# An antibody Fv against a Plesiomonas monooxygenase

The target is the antibiotic biosynthesis monooxygenase of Plesiomonas shigelloides.

Target sequence: MQDIYIATFIFQKKEYDGEFYALDDKIADYAKQSEGYLGDESYENPQTGQLINLYYWQGKQGMEDVIHNKLHGEAKSKQARWLNGYQVTISKLEAAYNDGVLPHPLAHIKPR

Starting Fv, numbered sequentially along each chain: VH: QVQLQESGPGLVAPSQSLSITCTVSGFPLRKYYMNWVRQPPGKGLEWLGMIQNVGYIFYNSALKSRLSISKDNSKSQVFLKMNSLHTDDTARYYCARTSLSNFGYWGQGTTLTVSS VL: DIVLTQSPASLSASVGETVTITCRASGNIEFRLAWYQQKQGKSPQLLVYSALALADGVPSRFSGSGSGTQYSLKINSLQPEDFGSYYCQHNLNYPLTFGGGTKLEIK

In silico complex, binder last:
Amino acid sequence: MQDIYIATFIFQKKEYDGEFYALDDKIADYAKQSEGYLGDESYENPQTGQLINLYYWQGKQGMEDVIHNKLHGEAKSKQARWLNGYQVTISKLEAAYNDGVLPHPLAHIKPR
Amino acid sequence: QVQLQESGPGLVAPSQSLSITCTVSGFPLRKYYMNWVRQPPGKGLEWLGMIQNVGYIFYNSALKSRLSISKDNSKSQVFLKMNSLHTDDTARYYCARTSLSNFGYWGQGTTLTVSS
Amino acid sequence: DIVLTQSPASLSASVGETVTITCRASGNIEFRLAWYQQKQGKSPQLLVYSALALADGVPSRFSGSGSGTQYSLKINSLQPEDFGSYYCQHNLNYPLTFGGGTKLEIK
């Protein structure tokens, strides 16, 4: 069984416009079609406006395809227009636990 | 090719319940958000609710007490149930898949008439 | 809930004219606005998303504009196939809501 990979994107808002949201929408649609895609979550910090997106894959090929597409589609000069910073972390899942109450992107995957 | 098709009872008496099924093909249901929207005859569109890819459900607040949305990923089906029907619930009912964070793909809709 | 107010409710125009439909939101929706076209007896079709971007296959005579609480859909050089109803919709937060619609009729 292939490992589960997680990409976490944190964006510190400078100024978002329609072009930003359109690009983000296209990348999200691309991710849903990628190999091994399991799900995603999106959160926003209401005090700072930081957008936090987490994407989950079984195997890493689909994740790598999405990361390359997202980075290329957000040409470095355009990122400075929208963001006062960003962070991307790539993780391999070690364990997942739940009590069955919350919907979870990995709910259909055997734990641990 | 993406396809969505609604099926429902057509005619239902007041105070009864509605059950409509949206059957999808051409994409894996588990990966996408699915919405229900209705349109009374000669009137505008009203969003009823949505079920997210992982199963969170959001409802139109005005109708929340009467609505239930669920899905079966293995059968590629999304379900809408509505209780305590009024004649005002007469409408064409659509399911729609989210694309570009909006309703990118729509079914043809199915007409519900609530009448004695 | 965010209320979207479309104007005009109906509009008559001739082929070749340019028309503009407006959508006003009860609060700032940060470009999170879509436009749909619905022809008589058909399902709605997405035209514009994120206020400004055309959906795939939509002719370039359609354009979206606006920011904050004020948004517009413009149709340049109106064609016979453009007659029908138009709806704005926001996706800032839940519930998702539609504008009341604009019926575009041939003059």
């Amino acid at each position: 069984m292939q490992d589960i990979y997680i990409a976490t994107f944190i964006f510190q808002k400078k100024e978002y416009d329609g072009e930003f949201y359109a690009l983000d929408d296209k990348i999200a649609d691309y991710a849903k079609q990628s190999e091994g895609y399991l799900g995603d979550e999106s959160y926003e910090n209401p005090q700072t406006g930081q957008l936090i997106n987490l994407y989950y894959w079984q195997g890493k090929q689909g994740m790598e395809d999405v990361i390359h597409n997202k980075l290329h589609g957000e040409a470095k000069s355009k990122q400075a227009r929208w963001l006062n910073g960003y962070q991307v972390t790539i993780s391999k899942l070690e364990a997942a636990y739940n009590d069955g109450v919350l919907p979870h992107p990995l709910a259909h995957i055997k734990p641990r | 090719q993406v396809q969505l098709q609604e099926s429902g009872p057509g005619l239902v008496a007041p105070s009864q319940s509605l059950s409509i099924t949206c059957t999808v093909s051409g994409f894996p249901l588990r990966k996408y958000y699915m919405n229900w929207v209705r349109q009374p005859p000669g009137k505008g569109l009203e969003w009823l609710g949505m079920i997210q890819n992982v199963g969170y459900i959001f409802y139109n607040s005005a109708l929340k007490s009467r609505l239930s949305i669920s899905k079966d990923n293995s059968k590629s089906q999304v379900f809408l149930k509505m209780n305590s029907l009024h004649t005002d619930d007469t409408a064409r009912y659509y399911c729609a898949r989210t694309s570009l964070s909006n309703f990118g793909y729509w079914g043809q809709g199915t007409t519900l008439t609530v009448s004695s | 809930d965010i209320v979207l107010t479309q104007s005009p409710a109906s509009l008559s125009a001739s082929v070749g004219e340019t028309v503009t439909i407006t959508c006003r939101a009860s609060g700032n929706i940060e470009f999170r606005l879509a436009w749909y076209q619905q022809k008589q007896g058909k399902s709605p079709q997405l035209l514009v998303y994120s206020a400004l971007a055309l959906a795939d296959g939509v002719p370039s005579r359609f354009s979206g504009s606006g920011s904050g609480t004020q948004y517009s859909l413009k149709i340049n050089s109106l064609q016979p196939e453009d007659f029908g109803s138009y709806y704005c919709q926001h996706n800032l937060n839940y519930p998702l809501t539609f504008g009341g619609g604009t019926k575009l009729e041939i003059k």

All structures and outcomes here are computed predictions, with no binding measurements behind them.

## Heavy CDR1, heavy CDR2 and light CDR1

Design 1 changes K to R at heavy position 31, Y to W at heavy 56 and F to Y at light 31. Predicted affinity rises, making it the running best. Heavy R31 retains the lysine's contacts with target K32 and Y37 and adds a hydrogen bond to the S34 backbone. Heavy W56 spreads from target P103 onto L102 and bonds to the P103 backbone, while light Y31 reaches target Y21 as well as D17 and G18. Each larger side chain extends an existing contact, so any could contribute.

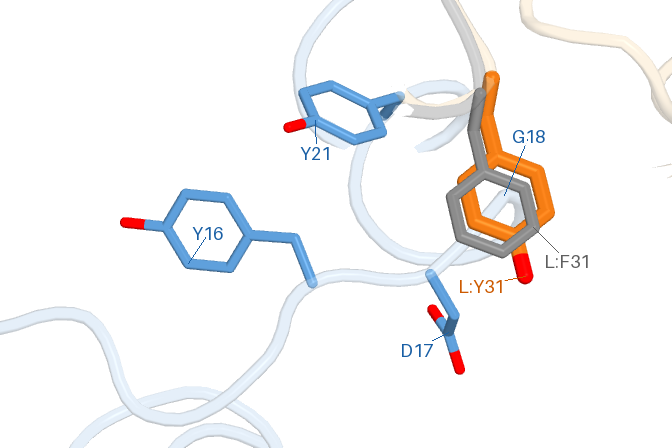
F to Y at light 31 beside target Y16, D17, G18 and Y21, with the old side chain gray, the new orange and the target blue. In every panel, a dashed line is a polar contact in that particular model; the text goes by what most predictions agree on, which may be fewer bonds.

Design 2, R to Q at heavy position 30, leaves predicted affinity about level and is set aside. Neither residue holds a steady target contact here.

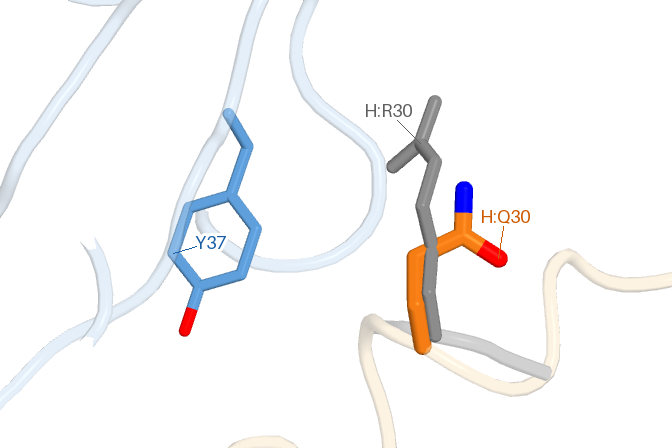
R to Q at heavy 30, near target Y37.

Design 3 combines R to V at heavy position 31, L to M at heavy 100 and Y to V at light 49. Predicted affinity hardly moves, and the running best stands. Heavy V31 cannot make the arginine's hydrogen bonds, heavy M100 keeps target D25 but loses K26 and D29, and light V49 only grazes target A22. New contacts elsewhere, including a salt bridge from heavy R97 to target D29, may compensate.

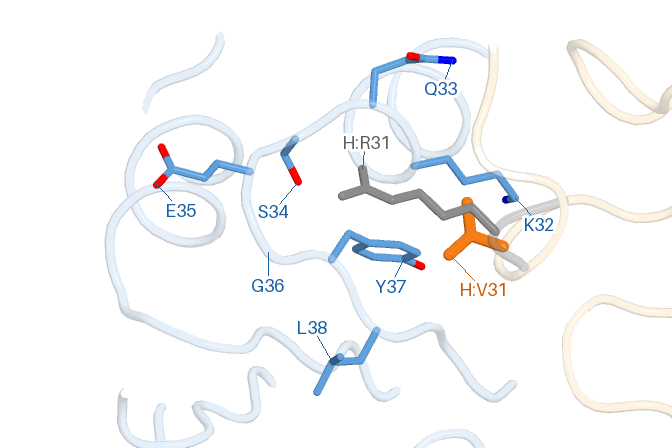
R to V at heavy 31, beside target K32 through L38.

Design 4 pairs N to R at heavy position 53 with Y to E at light 31. It is predicted to weaken binding greatly and is discarded. No reliable pose emerges, so explanations are tentative: glutamate replaces a packed ring beside acidic target D17, and arginine may crowd a spot where asparagine just brushes target Y37.

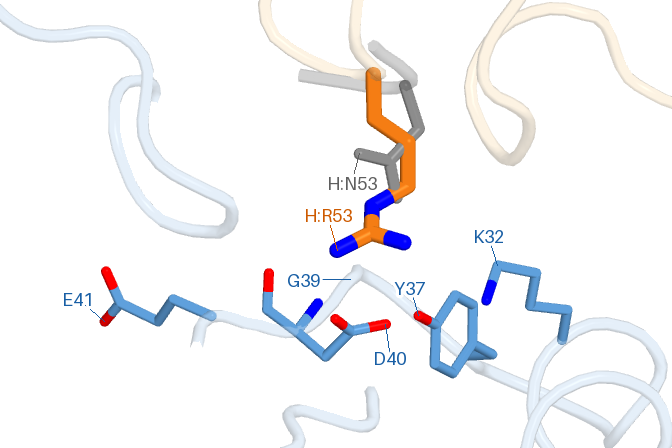
N to R at heavy 53, overlaid on the earlier pose near target Y37, G39 and D40.

With R to V at heavy position 30, E to W at light 30 and A to L at light 53, design 5 sees predicted affinity fall steeply and is dropped. It cannot be placed on the target with confidence. Losing the hydrogen bond from light E30 to target Y21 is one possible cause, and added bulk is another.

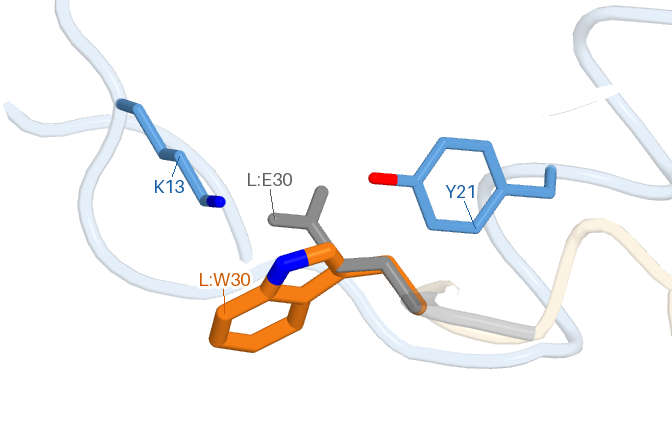
E to W at light 30, overlaid on the earlier pose near target K13 and Y21.

## The CDR3 loops and their surroundings

Design 6, L to Y at light position 92, is predicted to strengthen binding and becomes the running best. Neither side chain steadily touches the target, so the contacts do not explain the gain.

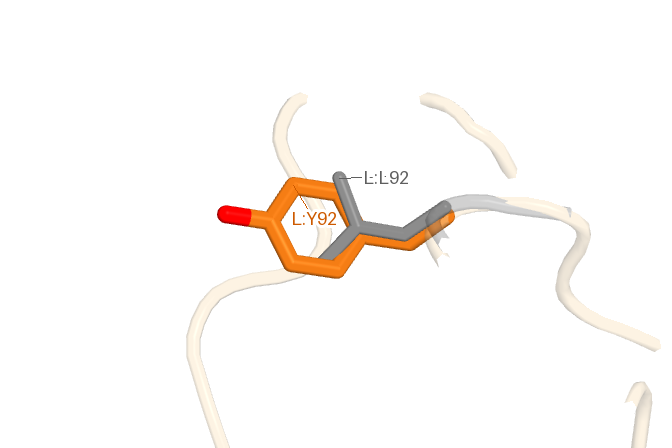
L to Y at light 92, with no target residue close enough to draw.

Design 7 changes L to F at heavy position 100 and Y to G at light 49. Predicted affinity falls sharply, and neither is kept. In the running best, heavy L100 lies against target D25, K26 and D29, and light Y49 against target A22 and D25. The new pose is uncertain, but enlarging one side chain and removing the other may spoil the fit to this helix.

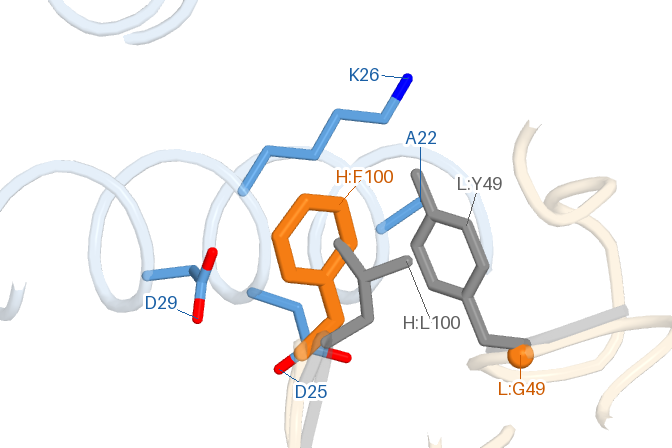
L to F at heavy 100 and Y to G at light 49, with target A22, D25, K26 and D29.

Design 8 brings V to K at heavy position 54 and Y to F at both light 31 and light 49. A large fall in predicted affinity rules it out. Both phenylalanines preserve the tyrosines' packing. Heavy K54 gains a salt bridge to target E41 but leaves P103, and heavy N53 loses its hydrogen bond to target Y37. Placing a charge against this proline-rich loop may cost more than the bridge returns.

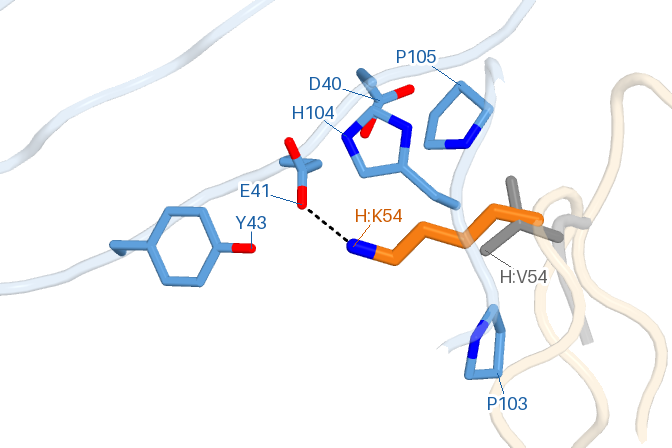
V to K at heavy 54, near target E41, P103, H104 and P105.

Design 9, S to Y at heavy position 101, is predicted to weaken binding and is not retained. The serine hydrogen-bonds to target D25, whereas the tyrosine bonds to D24 and rests against both. Neighbouring heavy L100 gains target A28 but loses K26 and D29, suggesting that the ring displaces the loop.

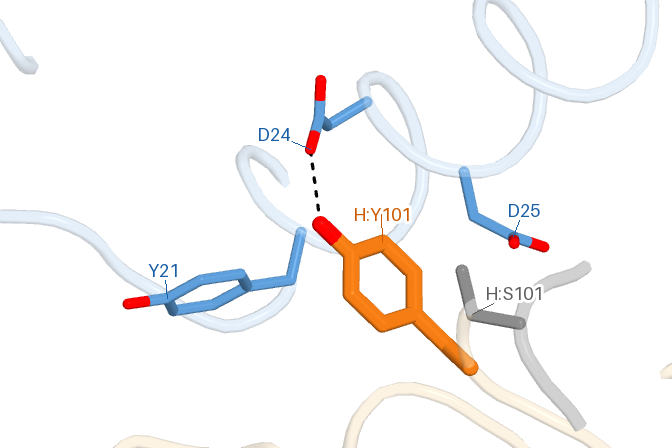
S to Y at heavy 101, with target Y21, D24 and D25.

Design 10 tries S to K at heavy position 101. Predicted affinity is essentially unchanged, so serine stays. Lysine forms salt bridges with target D24 and D25, which may only repay the cost of desolvating and ordering a long, charged side chain.

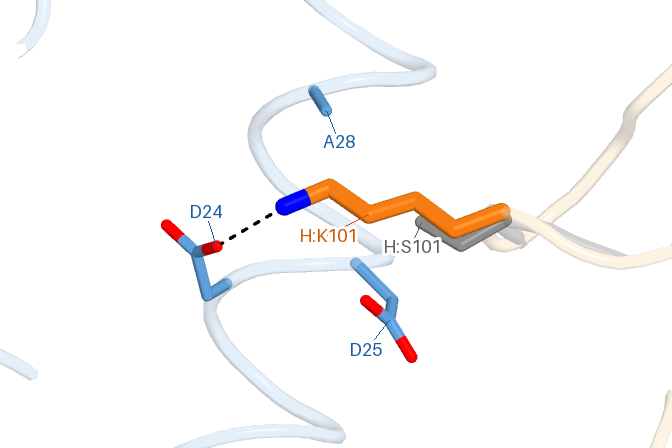
S to K at heavy 101, with target D24, D25 and A28.

## The CDR1 loops and light CDR2

Design 11 joins Y to F at heavy position 32 with L to I at light 52. Predicted affinity rises, and both mutations carry forward. Heavy 32 still leans on target K32, and light 52 on target G18. The unchanged contacts leave the gain unexplained.

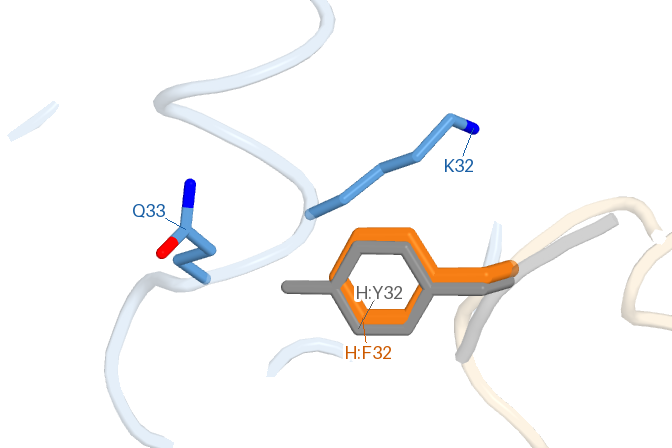
Y to F at heavy 32, beside target K32 and Q33.

In design 12, R to Y at heavy position 31 and S to N at light 50 are together predicted to weaken binding, and the running best stands. Heavy Y31 trades hydrogen bonds to the target K32 and S34 backbone for one to Y37. Light N50 reaches target G18 but loses the serine's bond to the A22 backbone. Either exchange could be responsible.

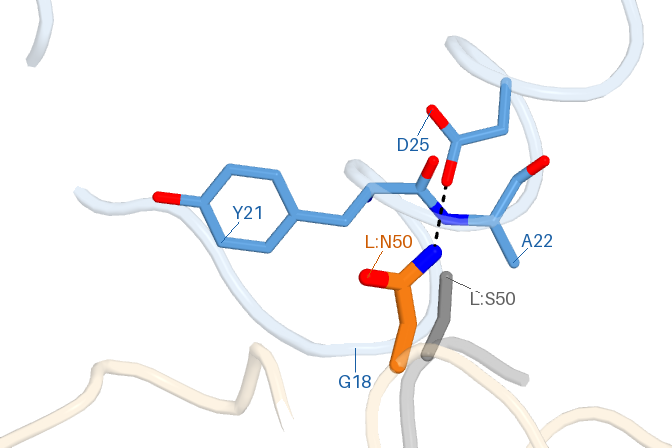
S to N at light 50, with target G18, Y21, A22 and D25.

Design 13 changes R to P at heavy position 31 and S to Y at light 50. Predicted affinity falls far below the running best, and the pair is dropped. There is no dependable pose to inspect, but proline cannot donate the arginine's hydrogen bonds, and tyrosine is probably too large where serine approaches the target backbone.

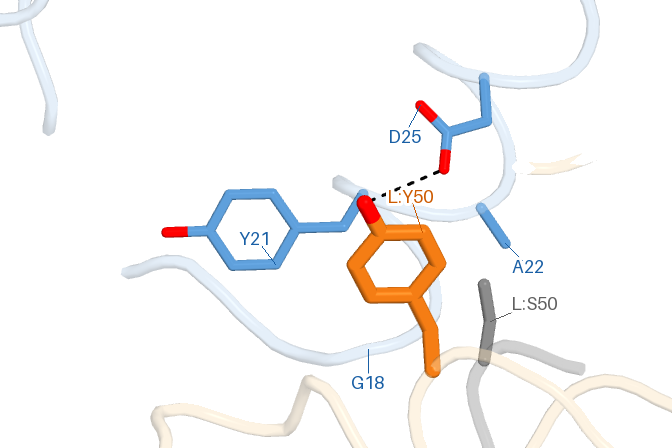
S to Y at light 50, with target G18, Y21, A22 and D25.

Design 14 carries R to K at heavy position 31, S to N at heavy 101 and R to Y at light 32. The set is predicted to weaken binding greatly and is discarded. Light Y32 still meets target Y21, but hydrogen bonds vanish between heavy 31 and target K32, heavy 101 and target D25, and heavy N53 and target Y37. These losses plausibly add up.

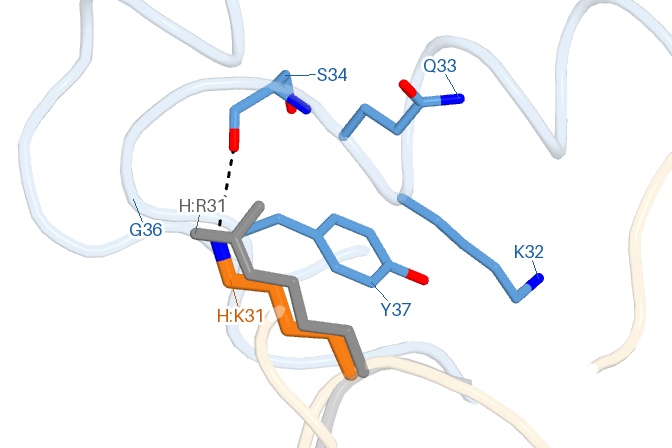
R to K at heavy 31, near target K32, S34 and Y37.

Design 15, E to D at light position 30, makes little difference to predicted affinity and is not adopted. The shorter acid keeps its contacts with target Y21 but loses the salt bridge to K13, which therefore seems dispensable.

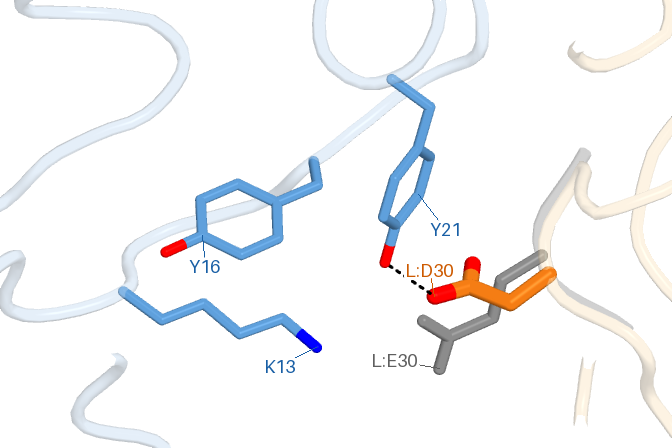
E to D at light 30, with target K13, Y16 and Y21.

Design 16 restores two starting residues through R to K at heavy position 31 and F to Y at heavy 32. Predicted affinity falls, so neither stays. Heavy 32 touches target K32 as before, but the lysine makes neither of the arginine's backbone bonds, and heavy N53 again lets go of target Y37. Arginine's branched hydrogen-bond donors may span this stretch of backbone better.

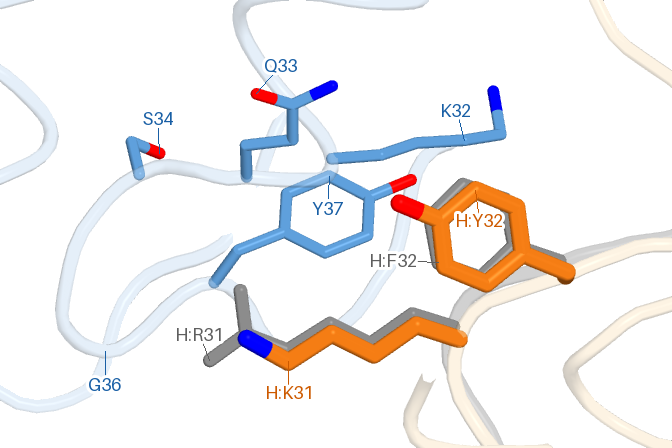
R to K at heavy 31 and F to Y at heavy 32, near target K32, S34 and Y37.

Design 17 changes F to Q at heavy position 32, Y to D at heavy 33 and A to V at light 55. It is predicted to strengthen binding and becomes the running best. Heavy D33 forms a salt bridge with target K32, which the tyrosine scarcely reached. Heavy Q32 largely withdraws from that lysine, heavy V54 leaves target P103, and light 55 has no steady contact before or after. The charge pair is a plausible source of the gain, though it is never tested alone.

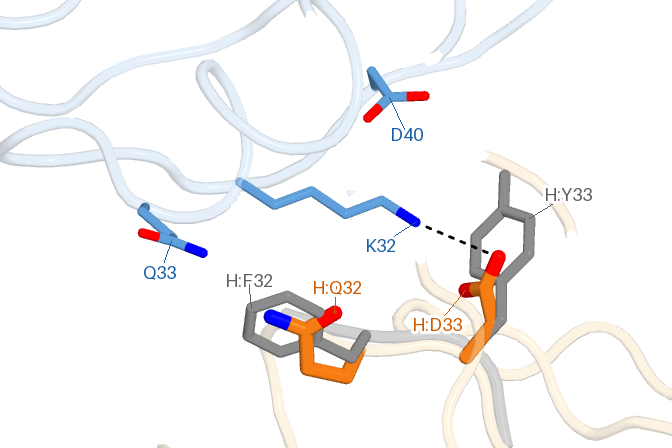
F to Q at heavy 32 and Y to D at heavy 33, with target K32, Q33 and D40.

## The whole interface

Design 17 is the best overall, with predicted affinity far above the start. It accumulates heavy R31, Q32, D33 and W56 and light Y31, I52, V55 and Y92.

Final sequence: VH: QVQLQESGPGLVAPSQSLSITCTVSGFPLRRQDMNWVRQPPGKGLEWLGMIQNVGWIFYNSALKSRLSISKDNSKSQVFLKMNSLHTDDTARYYCARTSLSNFGYWGQGTTLTVSS VL: DIVLTQSPASLSASVGETVTITCRASGNIEYRLAWYQQKQGKSPQLLVYSAIALVDGVPSRFSGSGSGTQYSLKINSLQPEDFGSYYCQHNYNYPLTFGGGTKLEIK

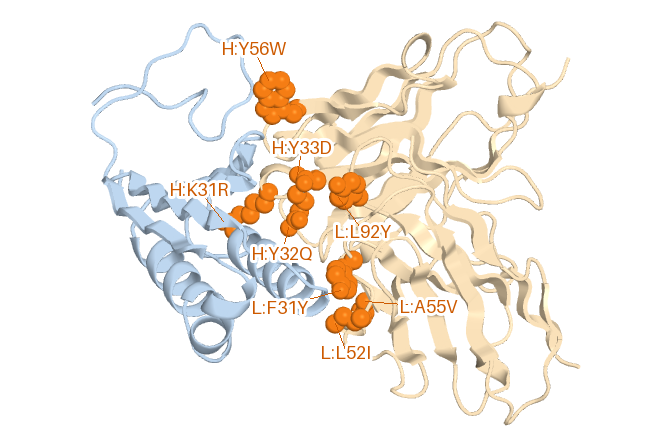
The final complex, with the target pale blue, the binder pale orange and side chains that differ from the start as orange spheres.

Along the target helix from G18 to D29, the predictions favor small hydrogen-bonding side chains flanked by packing groups. Serines at light 50 and heavy 101 engage target D25, and heavy S99 engages target D29, while heavy L100 and light Y31, Y49 and I52 supply the packing. An acid at light 30 and arginine at light 32 hold target Y21.

Around target K32 and Y37, the favored combination is polar: arginine at heavy 31 for the backbone, aspartate at heavy 33 for the lysine's charge and asparagine at heavy 53 for a further hydrogen bond. Against target L102 to P105 it is hydrophobic, with heavy V54 and W56. Tyrosine is also favored at light 92, without steady contact.

The predictions disfavor tyrosine at heavy 101. Less certainly, since these mutations come in groups, they argue against bulk at light 50, glycine at light 49, an acid at light 31 and positive charge at heavy 53 or 54. An added salt bridge does not by itself assure higher predicted affinity, especially when existing hydrogen bonds are lost along the way.